Nanobody design against a MarR family regulator

The binder covers a patch where the end of a helix turns into a pair of strands and their neighboring loops, a surface that mixes charged side chains with exposed hydrophobic ones. The target is a MarR family transcriptional regulator from Gammaproteobacteria, and the binder is a 120-residue nanobody. All structures and binding effects here are inferred by computation, not observed.

Target sequence: MVAIRQITRGIDLYSKKMSKDFGLTSPQLMLMRTIQRDNHVTIRQLSEKTNMSQATATIILDRLEARGRVVRIRNQQDKRKVHALLTESGQQMLAQEPSILQPGFLEQFQALEIWEQNLILSSLQRLSSMMNTQD

Starting nanobody: QVQLQESGGGLVQAGGSLRLSCAASGSTSSIRVFGWYRQAPGKEREQVAGISLSGSTYYADSVKGRFTISRDNDTVYLQMNSLKPEDTAVYYCAALAAYRDDTEAVYRYWGQGTQVTVSS

Predicted structure:
Amino acid sequence: MVAIRQITRGIDLYSKKMSKDFGLTSPQLMLMRTIQRDNHVTIRQLSEKTNMSQATATIILDRLEARGRVVRIRNQQDKRKVHALLTESGQQMLAQEPSILQPGFLEQFQALEIWEQNLILSSLQRLSSMMNTQD
Amino acid sequence: QVQLQESGGGLVQAGGSLRLSCAASGSTSSIRVFGWYRQAPGKEREQVAGISLSGSTYYADSVKGRFTISRDNDTVYLQMNSLKPEDTAVYYCAALAAYRDDTEAVYRYWGQGTQVTVSS
């Protein structure tokens, strides 16, 4: 349990630093990267891919839109479908390569032997499964 | 295309107020976001406020509580209260437009800018 608390604290502290340095929260970054990766994503797809509710995704998109990072547009063929686009400002922000995790962490993880990377990943996946068992 | 025309800039004493206006014309139905930006001498242009069609607003930390963005159809306003000498800059209106055609690109349009000078 201590290790989980230390991991959670590390993520939280870095999220506060990222907000201060880049003006982004971790959920904002996750949504922007998903939009960048999966062009023309709908709000439903965004919520599924980022593991957040559609209501939460909508609130975050509203903030990104007012900040000029994202715009939403209705599909011409089916006006019920709304998809998100990154603005040039949003693209430039992502080009600075902000990370949900410290850059040093990612570099250290990638330098590990494959067997150790797999061990860590497997352990985290099992813990994530345990935490989301219900449903 | 979208054209933007700012007005309301000028010289004001510290602690005073100004209200900037920006009228949009042209393909205004494509506008998704209005914003106000400023550029002080020797500095990069920065966004000070934004407003989306849903009414969600953004303010830079340096102006929160002093500036209010609002929109009435194709006109956007920036109410600037408790002005400081640090607010001296050229203020630009901006509009982000997205078209549903094959391009589906996001375009940013700028006004010519209006000078705001805050004297101590």

Numbering runs sequentially along each chain, without an antibody scheme. At the start, the binder's CDR2 and framework Q47 meet the target's helix around D62 to R67. CDR3 lies across the strands, and CDR1 touches both regions. Changed residues always belong to the binder, and each design is built on the current lead, initially the starting nanobody.

Design 1. Would R100Y, in CDR3, help or hurt the interaction with the target? Prediction: neither, really. Arginine rests against the target's I73 and R74. Tyrosine keeps I73, trades R74 for N75 and Q76, and hydrogen bonds to N75, while binder R108 gains a bond to the target's G68 backbone. The new contacts bring no clear advantage, so arginine stays.

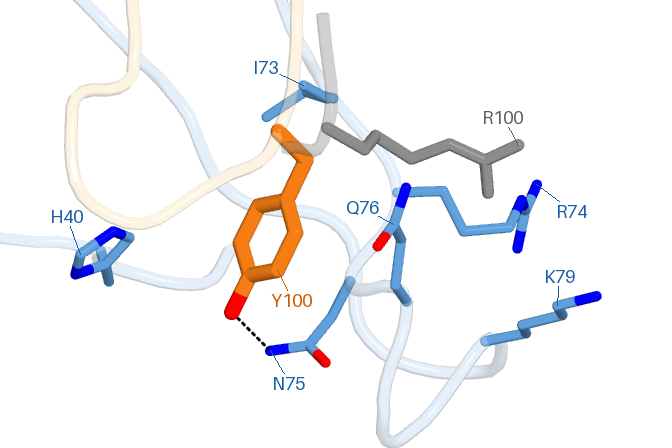
R100Y near target I73, R74, N75 and Q76, with the old side chain gray, the new one orange and target residues blue. Each close-up shows one of several predicted models, with close polar atoms joined by dashes; the description keeps to bonds found in a majority of the models.

Design 2. Does the S56D variant, changed in CDR2, hold on to the target more tightly? Prediction: seemingly not; its grip loosens greatly. Serine sits against the target's D62, and with aspartate the complex can no longer be modelled reliably. Repulsion between neighboring carboxylates is a likely cause. The change is dropped.

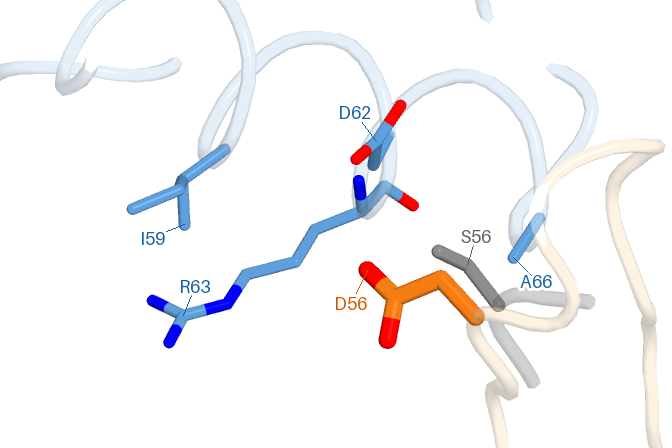
S56D near target I59, D62, R63 and A66.

Design 3. Would the E104Y variant, changed in CDR3, bind better or worse than the current lead? Prediction: better. Glutamate hydrogen bonds to the target's H40 and H83, whereas tyrosine lies against both histidines as well as I73 and L85. The ring probably covers hydrophobic surface that a carboxylate suits poorly. Binder R108 gains a bond to the target's G68 backbone, and binder R32 loses its bond to the R72 backbone. This becomes the current lead.

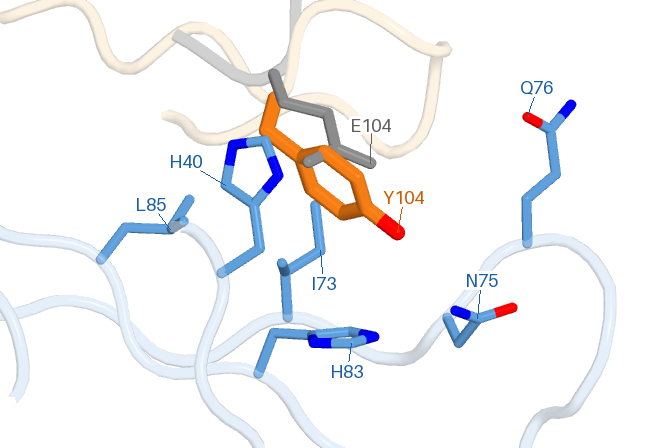
E104Y with target H40, I73, H83 and L85.

Design 4. Does Y58G, in CDR2, improve binding? Prediction: no, it makes binding much worse. Tyrosine covers the target's A66 and R67, and the glycine variant has no dependable placement on the target. Removing the ring presumably sacrifices that packing and may also loosen the binder's backbone. Tyrosine stays.

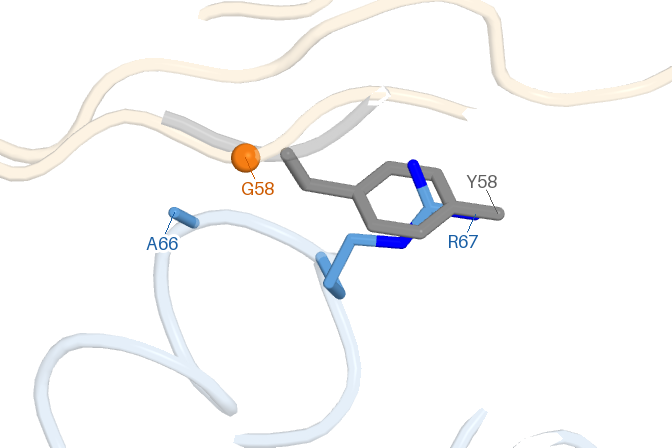
Y58G beside target A66 and R67.

Design 5. In which direction, if any, does L53S in CDR2 move binding? Prediction: upward; binding improves. Leucine has no lasting contact, but serine hydrogen bonds to the target's E65 through both backbone and side chain. Binder S52 and S54 now bond to the target's D62, and S52 also meets A66, although binder S56 loses its packing on D62. A small polar residue seems to let the loop settle against the acidic helix. This becomes the current lead.

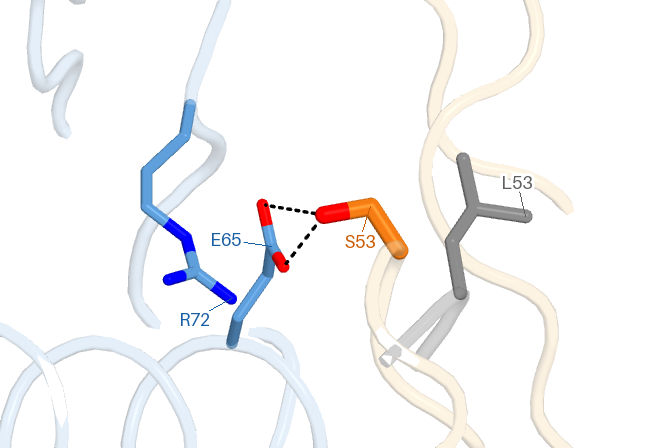
L53S near target E65 and R72.

Design 6. If the binder carried Y99W in CDR3, would its binding get stronger? Prediction: no, it would stay about the same. Either ring only grazes the target's I73, so the extra bulk has little to work with. Binder R32 regains its bond to the target's R72 backbone, while binder Y104 loses its packing on H83. The change is not kept.

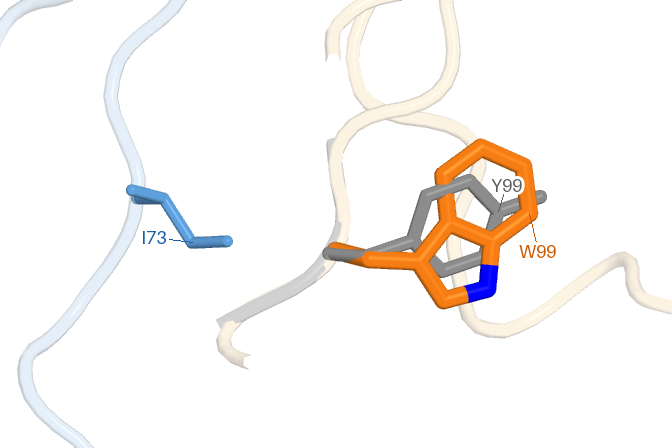
Y99W near target I73.

Design 7. Would D102G and R108T together, both in CDR3, help or hurt? Prediction: help. D102 has no regular partner, and glycine just brushes the target's Q76. Threonine gives up arginine's bond to the target's G68 backbone. Elsewhere, binder R32 bonds to the target's R72 backbone and binder Q47 to R67. The loop may settle more comfortably, but the contacts give no clear explanation, and neither change can be credited alone. Both enter the current lead.

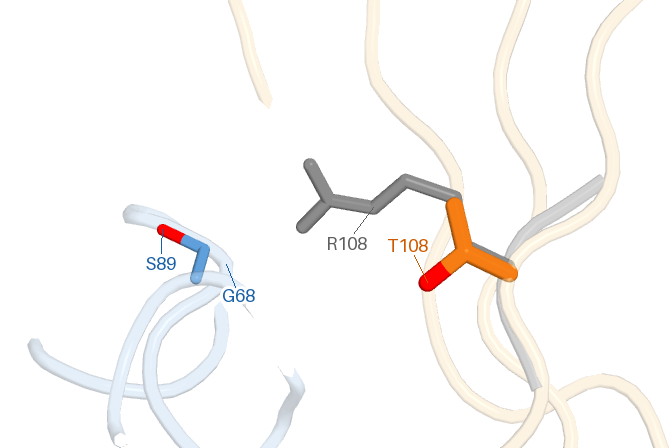
R108T near target G68 and S89.

Design 8. Does Y99W, made on this newer lead, hold on to the target more tightly? Prediction: seemingly not; its grip stays similar. Tryptophan again does no more than skim the target's I73, as tyrosine does. The position appears peripheral, and tyrosine stays.

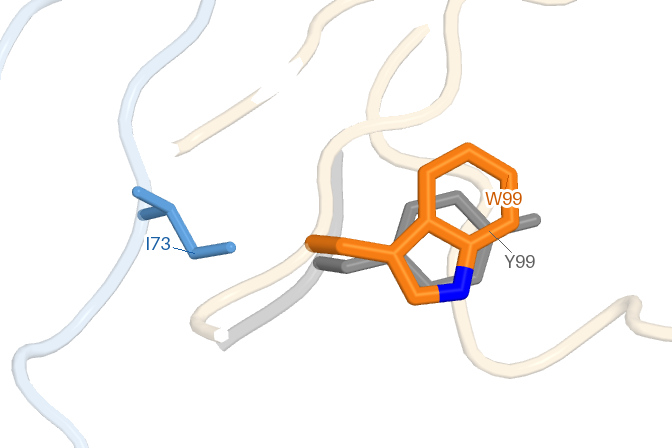
Y99W beside target I73.

Design 9. Would the S53Y variant, changed in CDR2, bind better or worse than the current lead? Prediction: worse. Serine's bonds to the target's E65 vanish, and tyrosine finds no stable partner. Binder S52 loses D62 and A66, and binder Q47 loses its bond to R67, though binder R100 gains one to the target's R74 backbone. Like leucine before it, tyrosine is probably too bulky for the loop to sit close. Serine stays.

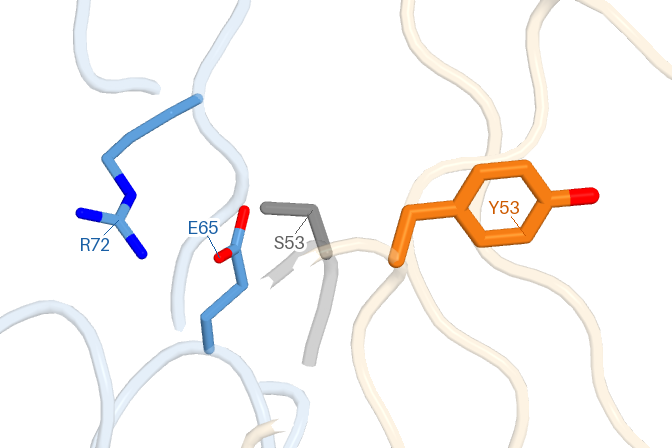
S53Y near target E65 and R72.

Design 10. Does S52V, in CDR2, improve binding? Prediction: no, it makes binding far worse. Valine preserves serine's packing against the target's E65 and A66 but has no hydroxyl to offer D62. Binder S53 also loses its bonds to E65, and S54 its bond to D62. The serines appear to work as a network, which one branched, nonpolar residue can disrupt. The change is dropped.

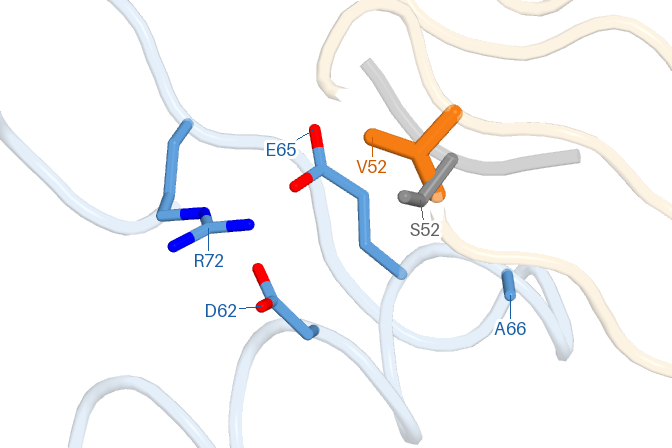
S52V with target D62, E65 and A66.

Design 11. Which way, if any, does L96I in CDR3 shift binding? Prediction: there is no directional change. Both isomers nestle against the target's G68, V71 and T87, suggesting that this spot accepts either branching pattern. Leucine stays.

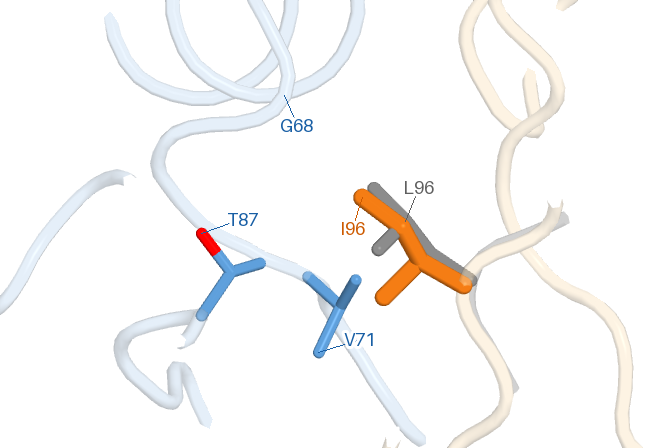
L96I against target G68, V71 and T87.

Design 12. If the current lead carried R100Y, would its binding get stronger? Prediction: no, it would stay about the same. Arginine now lies against the target's I73 and Q76, and tyrosine keeps only Q76. Binder T103 gains a bond to the target's H40, while binder Q47 loses its bond to R67. These shifts may offset one another, and the change is not kept.

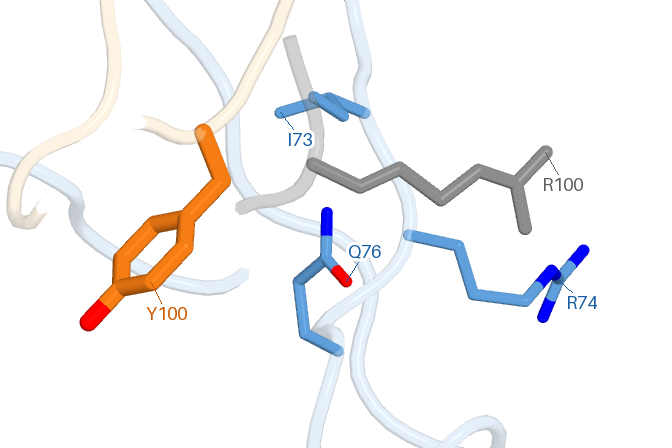
R100Y near target I73, R74 and Q76.

Design 13. Would G102H, in CDR3, help or hurt? Prediction: neither, really. Glycine's faint contact with the target's Q76 disappears, histidine makes no lasting one, and binder Q47 loses its bond to R67. Glycine's flexibility therefore seems not to be essential here. The current lead stands.

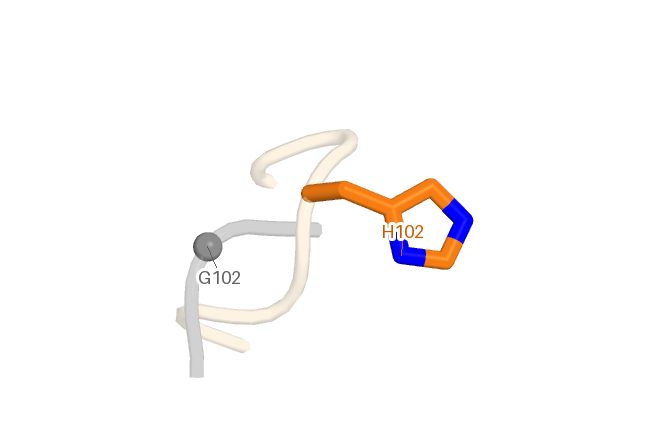
G102H, with no target residue close enough to be drawn.

Design 14. Does the variant combining L96I and R100Y hold on more tightly? Prediction: seemingly not; its grip stays similar. Isoleucine retains leucine's contacts with the target's G68, V71 and T87, while tyrosine lets go of I73 and Q76. That loss has little apparent cost, suggesting that position 100 contributes little. Neither change is kept.

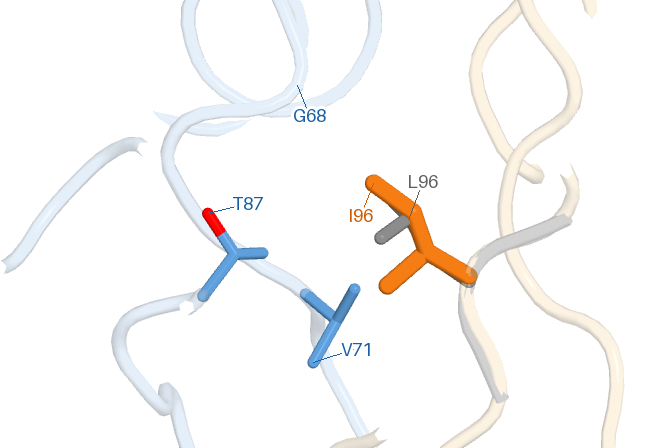
L96I with target G68, V71 and T87.

Design 15. Would the R100E variant bind better or worse than the current lead? Prediction: neither; about the same. Glutamate keeps arginine's contact with the target's I73, loses Q76 and forms a salt bridge with K79. Such a pair may gain little at an exposed edge, where water competes for the charges. Arginine stays.

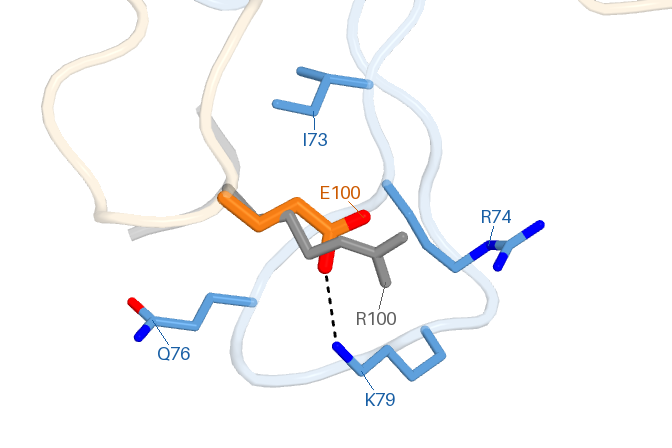
R100E with target I73, Q76 and K79.

Design 16. Do L96I and A105R together, both in CDR3, improve binding? Prediction: no, the pair is roughly neutral. Isoleucine again meets the target's G68, V71 and T87. Neither alanine nor arginine at 105 engages the target consistently, so the added charge probably faces solvent. The current lead stands.

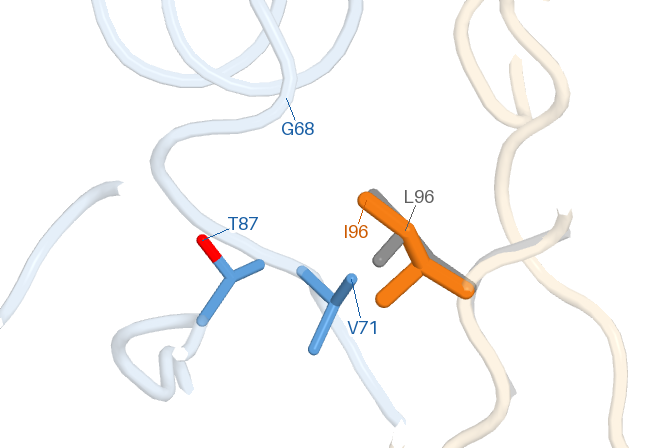
L96I beside target G68, V71 and T87.

Design 17. In which direction, if any, do G50W in CDR2 and Y99D in CDR3 move binding? Prediction: downward; binding deteriorates sharply. Beforehand, G50 lightly touches the target's A66, and Y99 its I73. Afterward, no trustworthy arrangement of the complex emerges. Tryptophan may crowd the helix, or aspartate may unsettle CDR3, but their effects cannot be separated. Both are dropped.

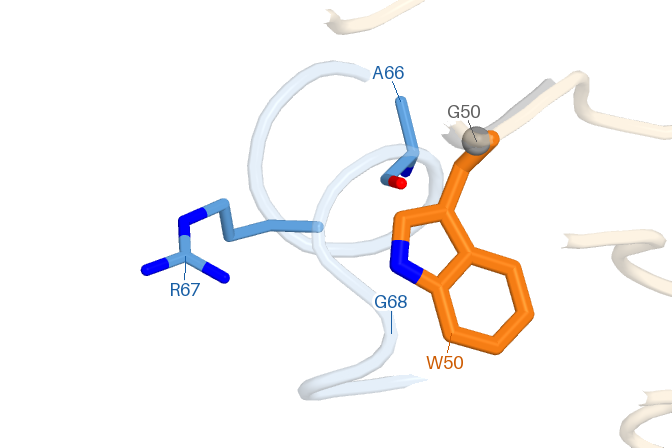
G50W near target A66, R67 and G68, with the variant laid onto the earlier design's pose.

Design 18. If the binder carried D101T in CDR3, would its binding get stronger? Prediction: no, it would stay about the same. Aspartate only brushes the target's Q76, and threonine has no persistent contact, so little seems to depend on this side chain. The change is not kept.

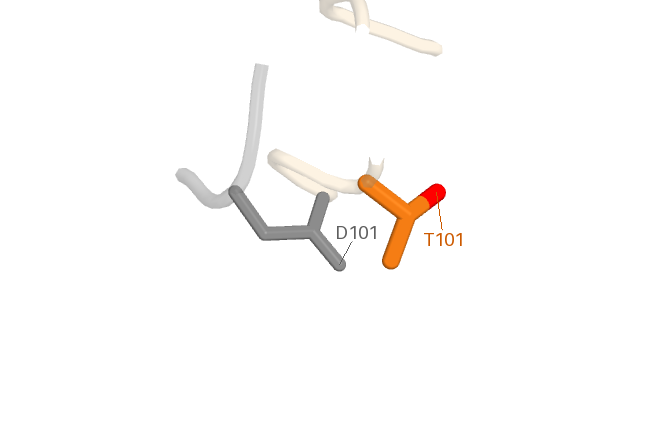
D101T, with the old binder laid onto the new pose and no target residue close enough to be drawn.

The best overall is design 7, which carries L53S, D102G, E104Y and R108T. Its interface is modelled with confidence, and it is predicted to bind far better than the starting nanobody.

Final nanobody: QVQLQESGGGLVQAGGSLRLSCAASGSTSSIRVFGWYRQAPGKEREQVAGISSSGSTYYADSVKGRFTISRDNDTVYLQMNSLKPEDTAVYYCAALAAYRDGTYAVYTYWGQGTQVTVSS

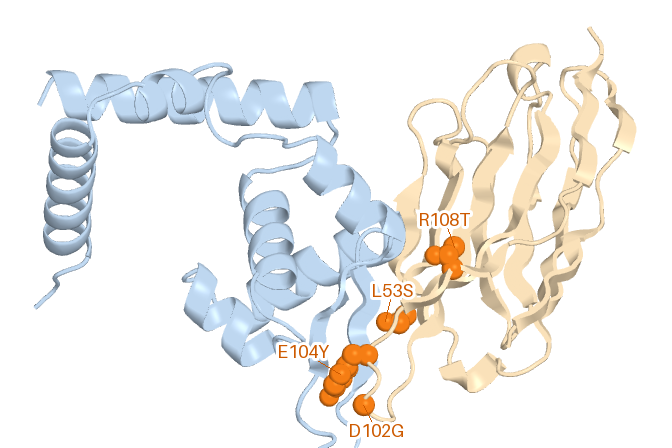
The whole final complex, with the target pale blue, the binder pale orange and side chains that differ from the start as orange spheres.

What does this target want from a binder? On the helix, the predictions favor small hydrogen-bonding side chains: binder S52, S54 and S56 bond to the target's D62, and S53 to E65. Beside them, binder Y58 covers A66 and R67, supported by Q47, while V33 rests on E65.

On the strands, they favor hydrophobic cover. Tyrosine at binder position 104 spans the target's H40, I73, H83 and L85, and bonds to H83 in the final model. Leucine or isoleucine suits 96, with V106 and R32 also lying against the target's V71. Positions 99 to 102 and 105 tolerate the changes tried, apart from the unresolved Y99D, but none is shown to bring a predicted gain on its own.

The predictions argue against a negative charge at 56, valine in place of the hydroxyl-bearing serine at 52, bulk at 53, removal of the ring at 58, and the pairing of G50W with Y99D.